# Editing a nanobody against MraZ

The target is the transcriptional regulator MraZ from Candidatus Glassbacteria.

Target sequence: MKHWGRVTNSLDSKGRVSLPPRFRVAGVESYVLNRGLDGCLYLYTPEQYEKTLETLHNLPGNKKNLRFFMREWTKHTTDVVPDKQNRILISKELLELAGLKKEVIFQGANERVEIWDPERQEQYTRRFHEEQALTFEDIAEIFD

Starting nanobody, numbered sequentially along the chain: EVQLVESGGGLVQAGGSLRLSCVASGIIGRYNPMAWYRQPPGNERDWVATIVGSRLDYADSVKGRFTVSRDNAKNTLYLQMNSLEPEDTATYYCWDINRKIWGQGTLVTVSS

A model of the two together, with the target as the first chain:
Amino acid sequence: MKHWGRVTNSLDSKGRVSLPPRFRVAGVESYVLNRGLDGCLYLYTPEQYEKTLETLHNLPGNKKNLRFFMREWTKHTTDVVPDKQNRILISKELLELAGLKKEVIFQGANERVEIWDPERQEQYTRRFHEEQALTFEDIAEIFD
Amino acid sequence: EVQLVESGGGLVQAGGSLRLSCVASGIIGRYNPMAWYRQPPGNERDWVATIVGSRLDYADSVKGRFTVSRDNAKNTLYLQMNSLEPEDTATYYCWDINRKIWGQGTLVTVSS
Repeated sequence: MKHWGRVTNSLDSKGRVSLPPRFRVAGVESYVLNRGLDGCLYLYTPEQYEKTLETLHNLPGNKKNLRFFMREWTKHTTDVVPDKQNRILISKELLELAGLKKEVIFQGANERVEIWDPERQEQYTRRFHEEQALTFEDIAEIFD
Repeated sequence: EVQLVESGGGLVQAGGSLRLSCVASGIIGRYNPMAWYRQPPGNERDWVATIVGSRLDYADSVKGRFTVSRDNAKNTLYLQMNSLEPEDTATYYCWDINRKIWGQGTLVTVSS
């Protein structure tokens, strides 16, 4: 299942947020939530997460470094089961790691969904442009 | 709150096998990372194995001899230990990585 689009929802006082309909996958009762690499969270179906694990496991390089990376990357992973109102509970630890406050952005990212604090996503985008000296206009020119 | 209870430890001769169980008092999801650690007498706890979904990872000292698995329907984590050596003597603990909860431990003694 591939995910596209951007939806903003609000956290409640218990750390629950509605999973947008466009990111709900038929036949999936439980999702996988993990710490993202860029200060967000990653949300997967089980199938998407298992494919990601297989891909990471098969990366070339030093096996000891890969084993350490895999442990660090997976250590915050958890199951999340949408409730009857299609809300997912984000643990206090994951909320803090991702800087989630009130508003959260669900951003489709192909074979996963990213969950962002709006301010943090804006800062990440701005920093990326400044450091990489690459904009959407630069990218569009490449594909002309 | 989830509690973890290990069992299956005991005295075994070198070359023998044991299977340890770690039973959780509540639901532990398939993608909730779980681990086995061991504490040899007079030493600190050492990592043994981790399981997350289909991913299994082992310390080099036990790779090929130990197998971690889980039965999600029973909320149970297992450690199958084969070809045991005296150096495997330790108290074995299961660890819920997200909740940061240890079990009470189960003693394994491997005699030469």

All structures and changes in binding described here are predictions, not measurements.

## Mutant 1: S54→D

In the nanobody's CDR2, S54 hydrogen-bonds to target E50 through both backbone and side chain. With S54→D, predicted binding weakens sharply. The complex has no reliable geometry, plausibly because a hydroxyl donor has become a carboxylate facing another carboxylate.

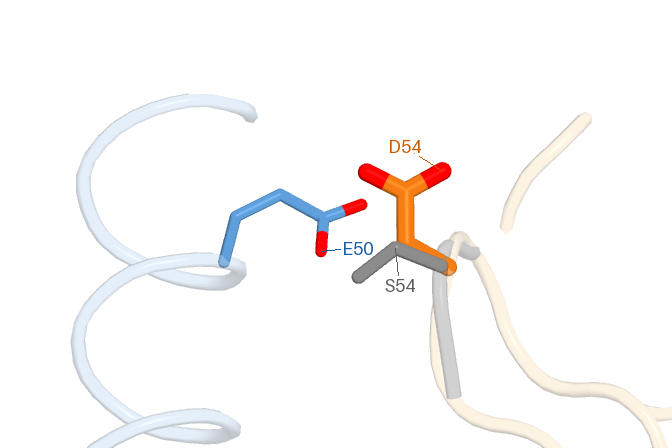
S54→D overlaid on the earlier pose near target E50, with the old side chain gray, the new one orange and target residues blue. The close-ups each come from a single predicted structure, whose polar contacts are dashed; the text counts only contacts that most of the models share.

## Mutant 2: G29→H

G29 in CDR1 only grazes target D79. Our calculations indicate that G29→H disfavors complex formation. The nanobody's placement becomes uncertain; the loop may lack room for a ring, or may need glycine's backbone freedom.

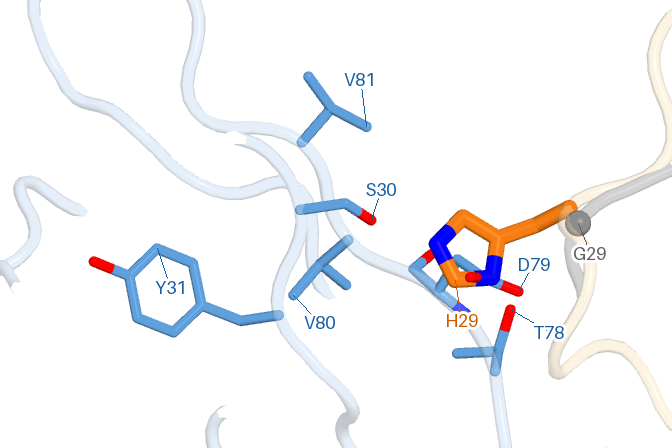
G29→H overlaid on the earlier pose, with target S30, Y31, T78, D79, V80 and V81.

## Mutant 3: Y31→F

The nanobody's Y31, in CDR1, nestles among target V32, P46, Y49, E50 and D79, hydrogen-bonding to E50 through its hydroxyl and to D79 through its backbone. Y31→F is expected to leave the nanobody far less able to bind. No dependable arrangement emerges. Since only the hydroxyl is removed, its bond to E50 looks important.

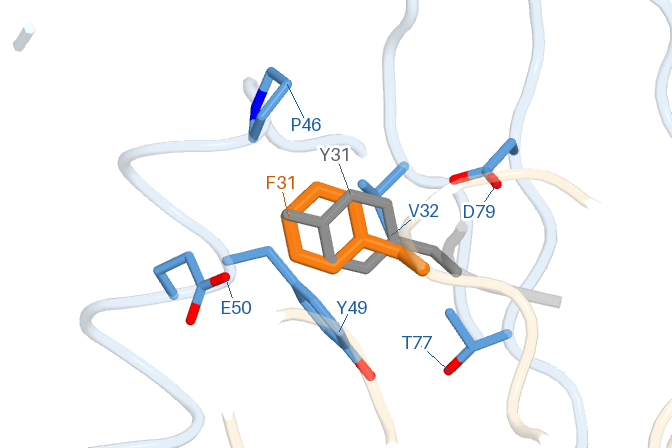
Y31→F with target V32, P46, Y49, E50, T77 and D79.

## Mutant 4: Y31→N

Here a short amide replaces the same CDR1 tyrosine, the partner of target E50 and D79. With Y31→N, modelled binding weakens. The new contacts cannot be assigned, but asparagine is probably too short to fill the ring's space and reach E50.

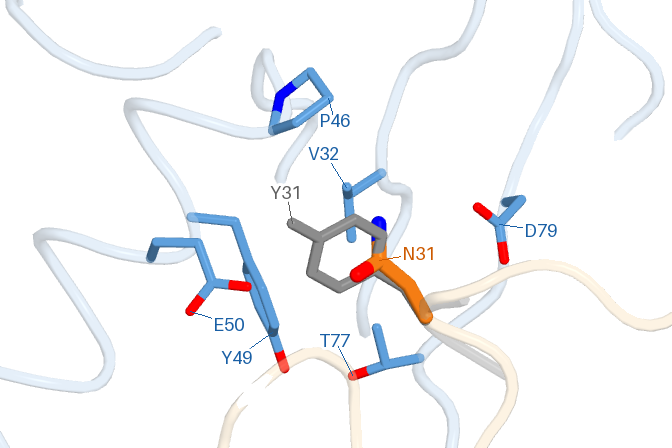
Y31→N superposed on the earlier pose, with target V32, P46, Y49, E50, T77 and D79.

## Mutant 5: D57→N

D57 in CDR2 rests against target R67. Our calculations indicate that D57→N strongly disfavors the complex, and no trustworthy binding mode remains. Asparagine keeps roughly the same shape without the charge, which suggests that attraction to the arginine matters.

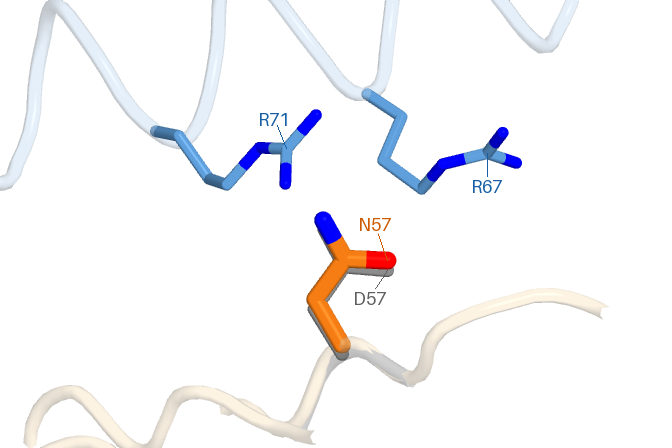
D57→N overlaid on the earlier pose beside target R67 and R71.

## Mutant 6: D57→S

A small hydroxyl side chain takes the place of the CDR2 aspartate beside target R67. The D57→S variant is predicted to be much less able to bind. Its position on MraZ is unresolved. Serine, like asparagine, is polar but neutral, so the missing charge is again the likely cause.

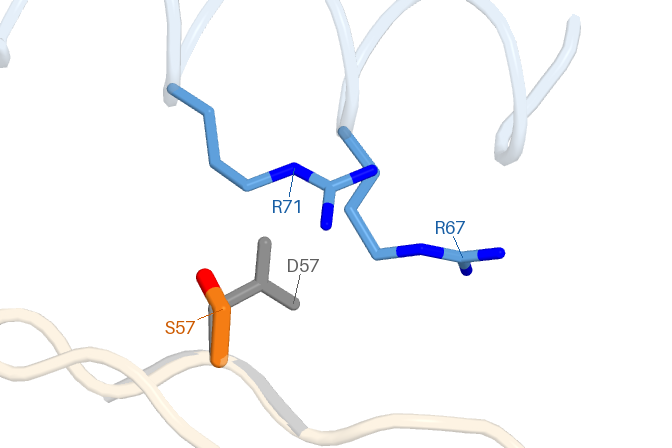
D57→S superposed on the earlier pose beside target R67 and R71.

## Mutant 7: S54→Y

This edit puts an aromatic ring where the nanobody's S54 hydrogen-bonds to target E50. With S54→Y, computed binding weakens, and the docking is ill defined. Tyrosine has a hydroxyl too, but probably holds it too far from the backbone to reproduce serine's close approach.

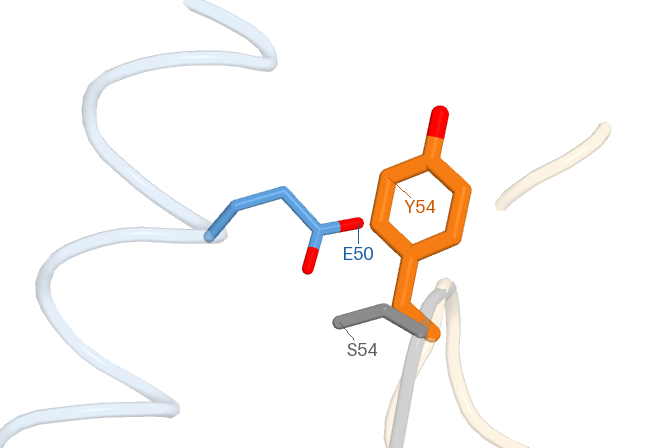
S54→Y overlaid on the earlier pose near target E50.

## Mutant 8: V52→E

V52 in CDR2 lies against target T74. Our calculations indicate that V52→E heavily disfavors association. There is no convincing complex to inspect, but partly burying a charge in place of a compact hydrophobic group would likely carry a desolvation cost.

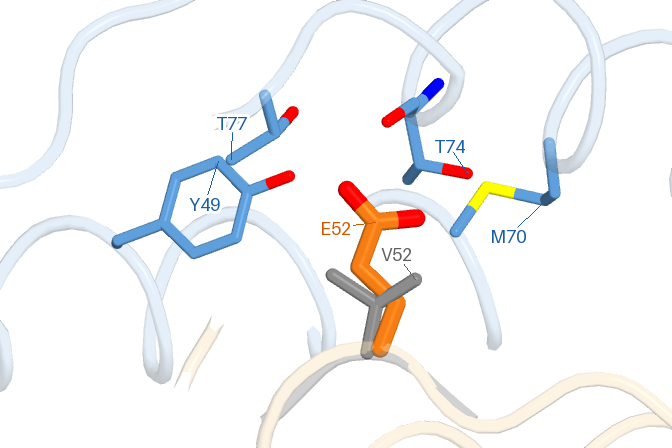
V52→E superposed on the earlier pose, with target Y49, M70, T74 and T77.

## Mutant 9: Y31→G

Glycine removes the whole CDR1 side chain that sits against target V32, P46, Y49, E50 and D79. Y31→G is expected to leave the nanobody less able to bind. Its orientation is uncertain; presumably it loses both ring packing and the hydroxyl bond, and the loop may loosen.

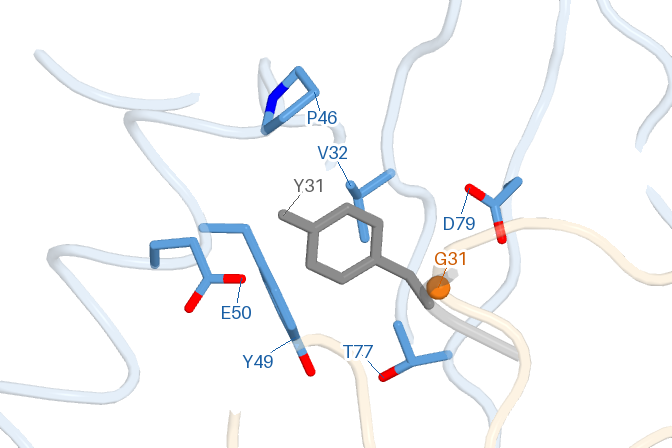
Y31→G overlaid on the earlier pose, with target V32, P46, Y49, E50, T77 and D79.

## Mutant 10: Y31→H

An imidazole replaces the nanobody's Y31 phenol, which bonds to target E50. With Y31→H, predicted affinity falls. The model gives no firm contacts. Histidine is aromatic and can donate a hydrogen bond, but its smaller ring probably cannot match tyrosine's reach.

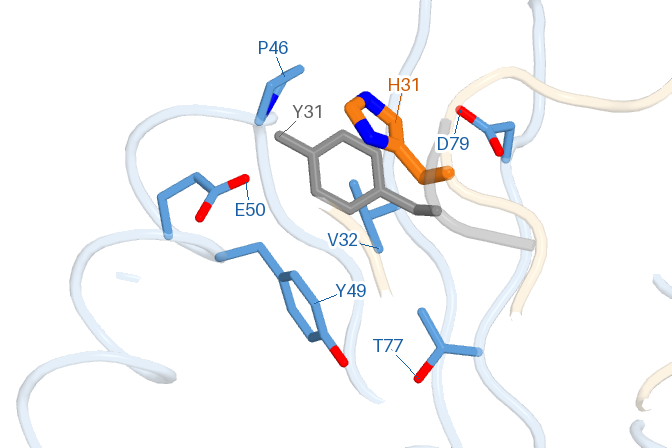
Y31→H superposed on the earlier pose, with target V32, P46, Y49, E50, T77 and D79.

## Mutant 11: Y31→Q

Glutamine puts a flexible amide where the CDR1 tyrosine meets the target patch around Y49 and E50. Our calculations indicate that Y31→Q strongly disfavors complex formation. No clear binding mode appears, and a polar tip without the rigid ring seems insufficient.

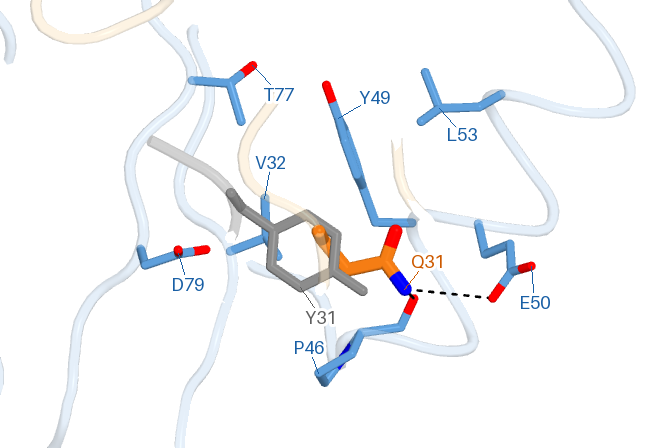
Y31→Q with target V32, P46, Y49, E50, L53, T77 and D79.

## Mutant 12: P33→T

P33 in CDR1 leans on target K75. The P33→T variant is predicted to be far less able to bind, and it cannot be placed reliably. Proline restricts the backbone, so threonine may both alter this contact and relax the loop that presents the nanobody's Y31.

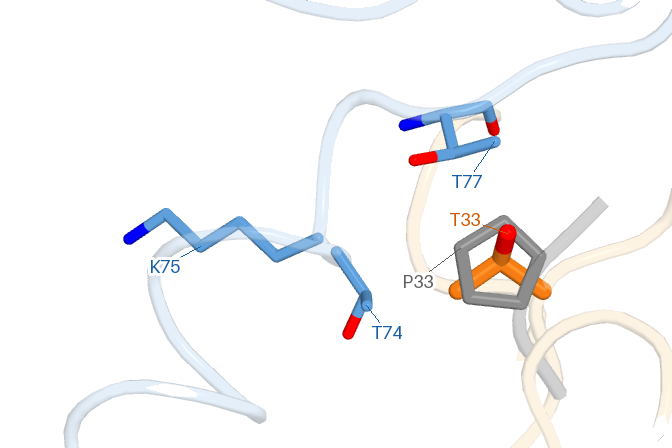
P33→T overlaid on the earlier pose, with target T74, K75 and T77.

## Mutant 13: Y31→A

Alanine leaves only a methyl where the CDR1 tyrosine contacts target V32, P46, Y49, E50 and D79. With Y31→A, modelled binding drops steeply, and the interface is poorly determined. The substitutions here together suggest a need for both ring and hydroxyl, though the contacts do not explain why alanine fares worse than glycine.

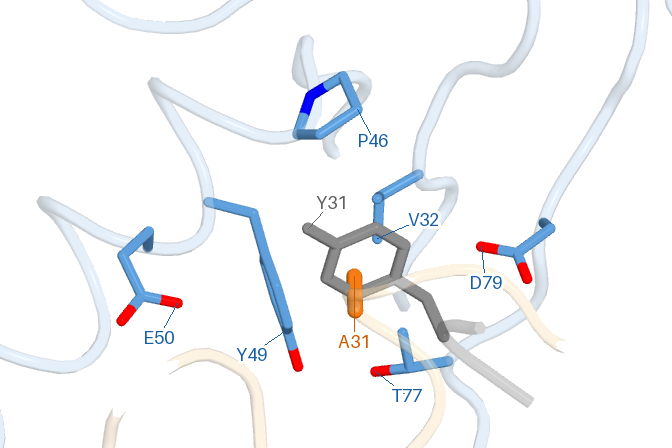
Y31→A with target V32, P46, Y49, E50, T77 and D79.

## Mutant 14: P33→V

Valine replaces the CDR1 proline that touches target K75. Our calculations indicate that P33→V disfavors the complex, whose geometry becomes doubtful. The penalty is smaller than threonine's, perhaps because valine stays nonpolar, but neither supplies proline's backbone constraint.

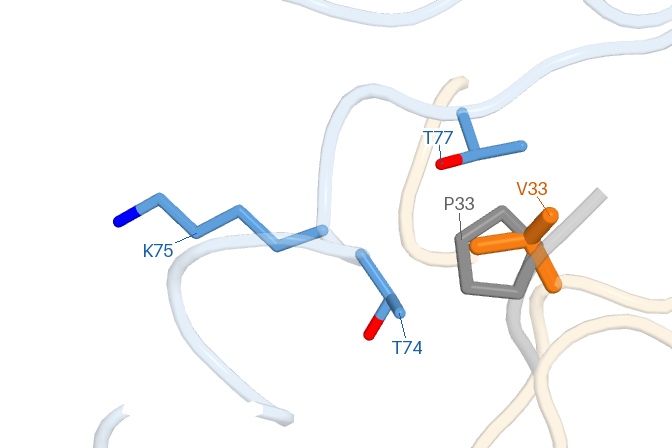
P33→V superposed on the earlier pose, with target T74, K75 and T77.

## Mutant 15: R55→I

R55 in CDR2 lies along target H57 and M70 and hydrogen-bonds to that histidine. R55→I is expected to leave the nanobody less able to bind. Its contacts are indeterminate. A short, branched side chain that cannot hydrogen-bond may be unable to span this surface.

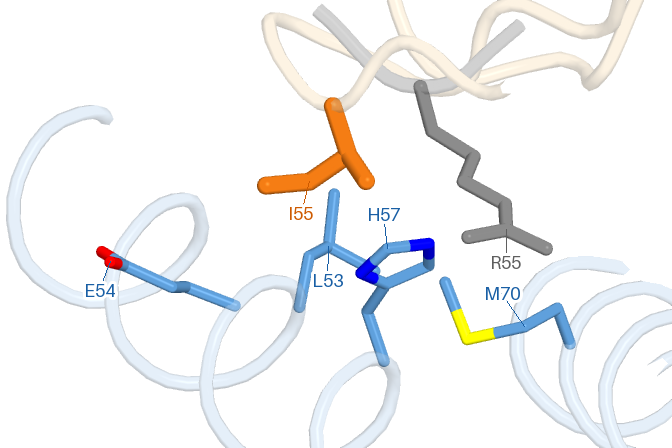
R55→I with target L53, E54, H57 and M70.

## Mutant 16: L56→K

L56 in CDR2 makes no persistent contact with MraZ. With L56→K, predicted binding improves, and this mutant replaces the starting sequence as the working design. The lysine has no lasting partner on the target either, so direct contacts do not explain the gain. An indirect effect on the loop is possible.

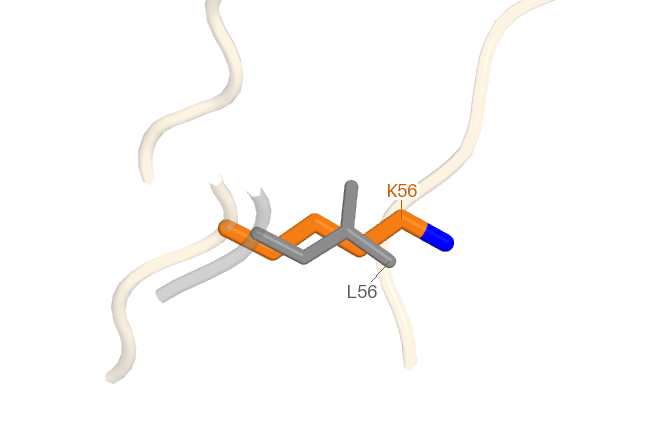
L56→K, with no target residue near enough to draw.

## Mutant 17: R55→Y

In the working design, which carries K56, R55 touches target L53 and M70 and hydrogen-bonds to target H57. Our calculations indicate that R55→Y strongly favors complex formation, and the edit is kept.

The tyrosine lies against target L53, H57 and M70. Nearby, the nanobody's D57 gains a salt bridge to target R67, and the backbone of its Y58 gains a hydrogen bond to the same arginine. A broad ring probably covers this largely nonpolar patch better than arginine or the shorter isoleucine, and may help seat the rest of CDR2.

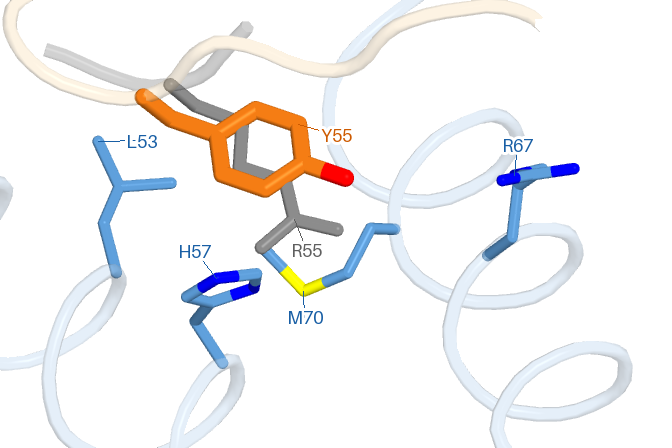
R55→Y with target L53, H57, R67 and M70.

## Mutant 18: I97→R

I97 in CDR3 rests against target K75. I97→R is predicted to leave the nanobody better able to bind, and it joins L56→K/R55→Y in the working design.

The arginine keeps the K75 contact, hydrogen-bonds to target H76 and forms a salt bridge with target E93. These additions apparently outweigh having its positive charge close to K75. Contacts also shift elsewhere and may contribute. The nanobody's V52 now touches target T77, while its Y55 leaves target H57, meets target T74 and hydrogen-bonds to the backbone of target R71. Framework W47 loses a contact with target R67.

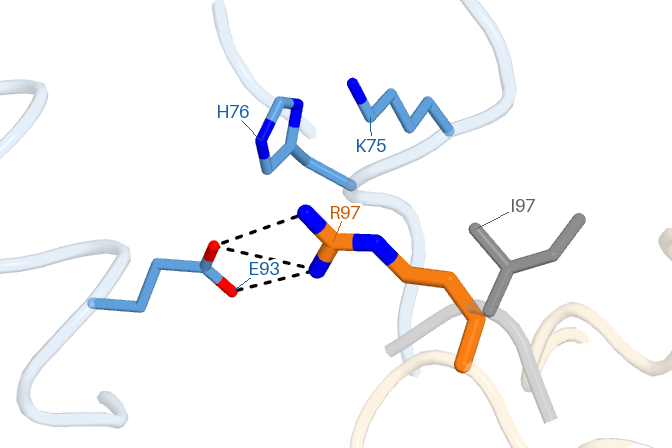
I97→R with target K75, H76 and E93.

## The final design

The best design overall is L56→K/R55→Y/I97→R. It is predicted to bind far better than the starting nanobody, with a confidently modelled interface.

Final sequence: EVQLVESGGGLVQAGGSLRLSCVASGIIGRYNPMAWYRQPPGNERDWVATIVGSYKDYADSVKGRFTVSRDNAKNTLYLQMNSLEPEDTATYYCWDRNRKIWGQGTLVTVSS

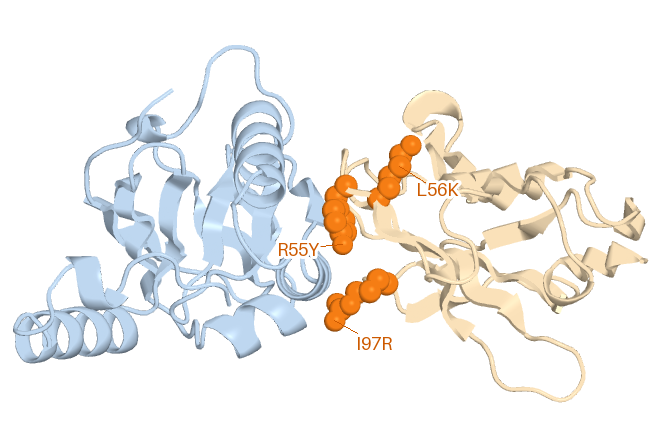
The whole final complex, with MraZ pale blue, the nanobody pale orange and the side chains that differ from the start as orange spheres.

## What MraZ wants from a binder

Around target E50 and D79, the predictions favor precisely placed hydrogen-bonding groups. The nanobody's R30 forms a salt bridge with E50, its Y31 and S54 hydrogen-bond to that glutamate, and its backbone at positions 30 to 32 bonds to D79. Position 31 appears to need tyrosine's ring and hydroxyl together, and position 54 a small neutral donor. Glycine 29 and proline 33 are preferred, possibly for shaping CDR1.

Along the target's helices, the models favor a compact nonpolar residue at binder position 52 and tyrosine at 55, the latter against target L53, M70 and T74. Target R67 and R71 suit acidic partners: in the final model, binder D57 pairs with both and framework D60 with R67, while framework W47 rests on R71. Lysine is favored over leucine at binder position 56, for reasons that remain unclear.

Near target E93, the predictions favor long, basic CDR3 side chains, here R97 and K100, with binder N98 bonding to the backbone of target T77. The roles of binder R30, N32, W47, Y58, D60, N98 and K100 rest on modelled contacts alone, since none is edited.

The calculations argue against putting acids at binder positions 52 or 54, adding bulk at 29 or 54, neutralizing 57, shortening 55 to isoleucine, or replacing the binder's Y31 or P33. Even conservative edits can carry a large predicted cost when they remove a well-placed hydroxyl or charge.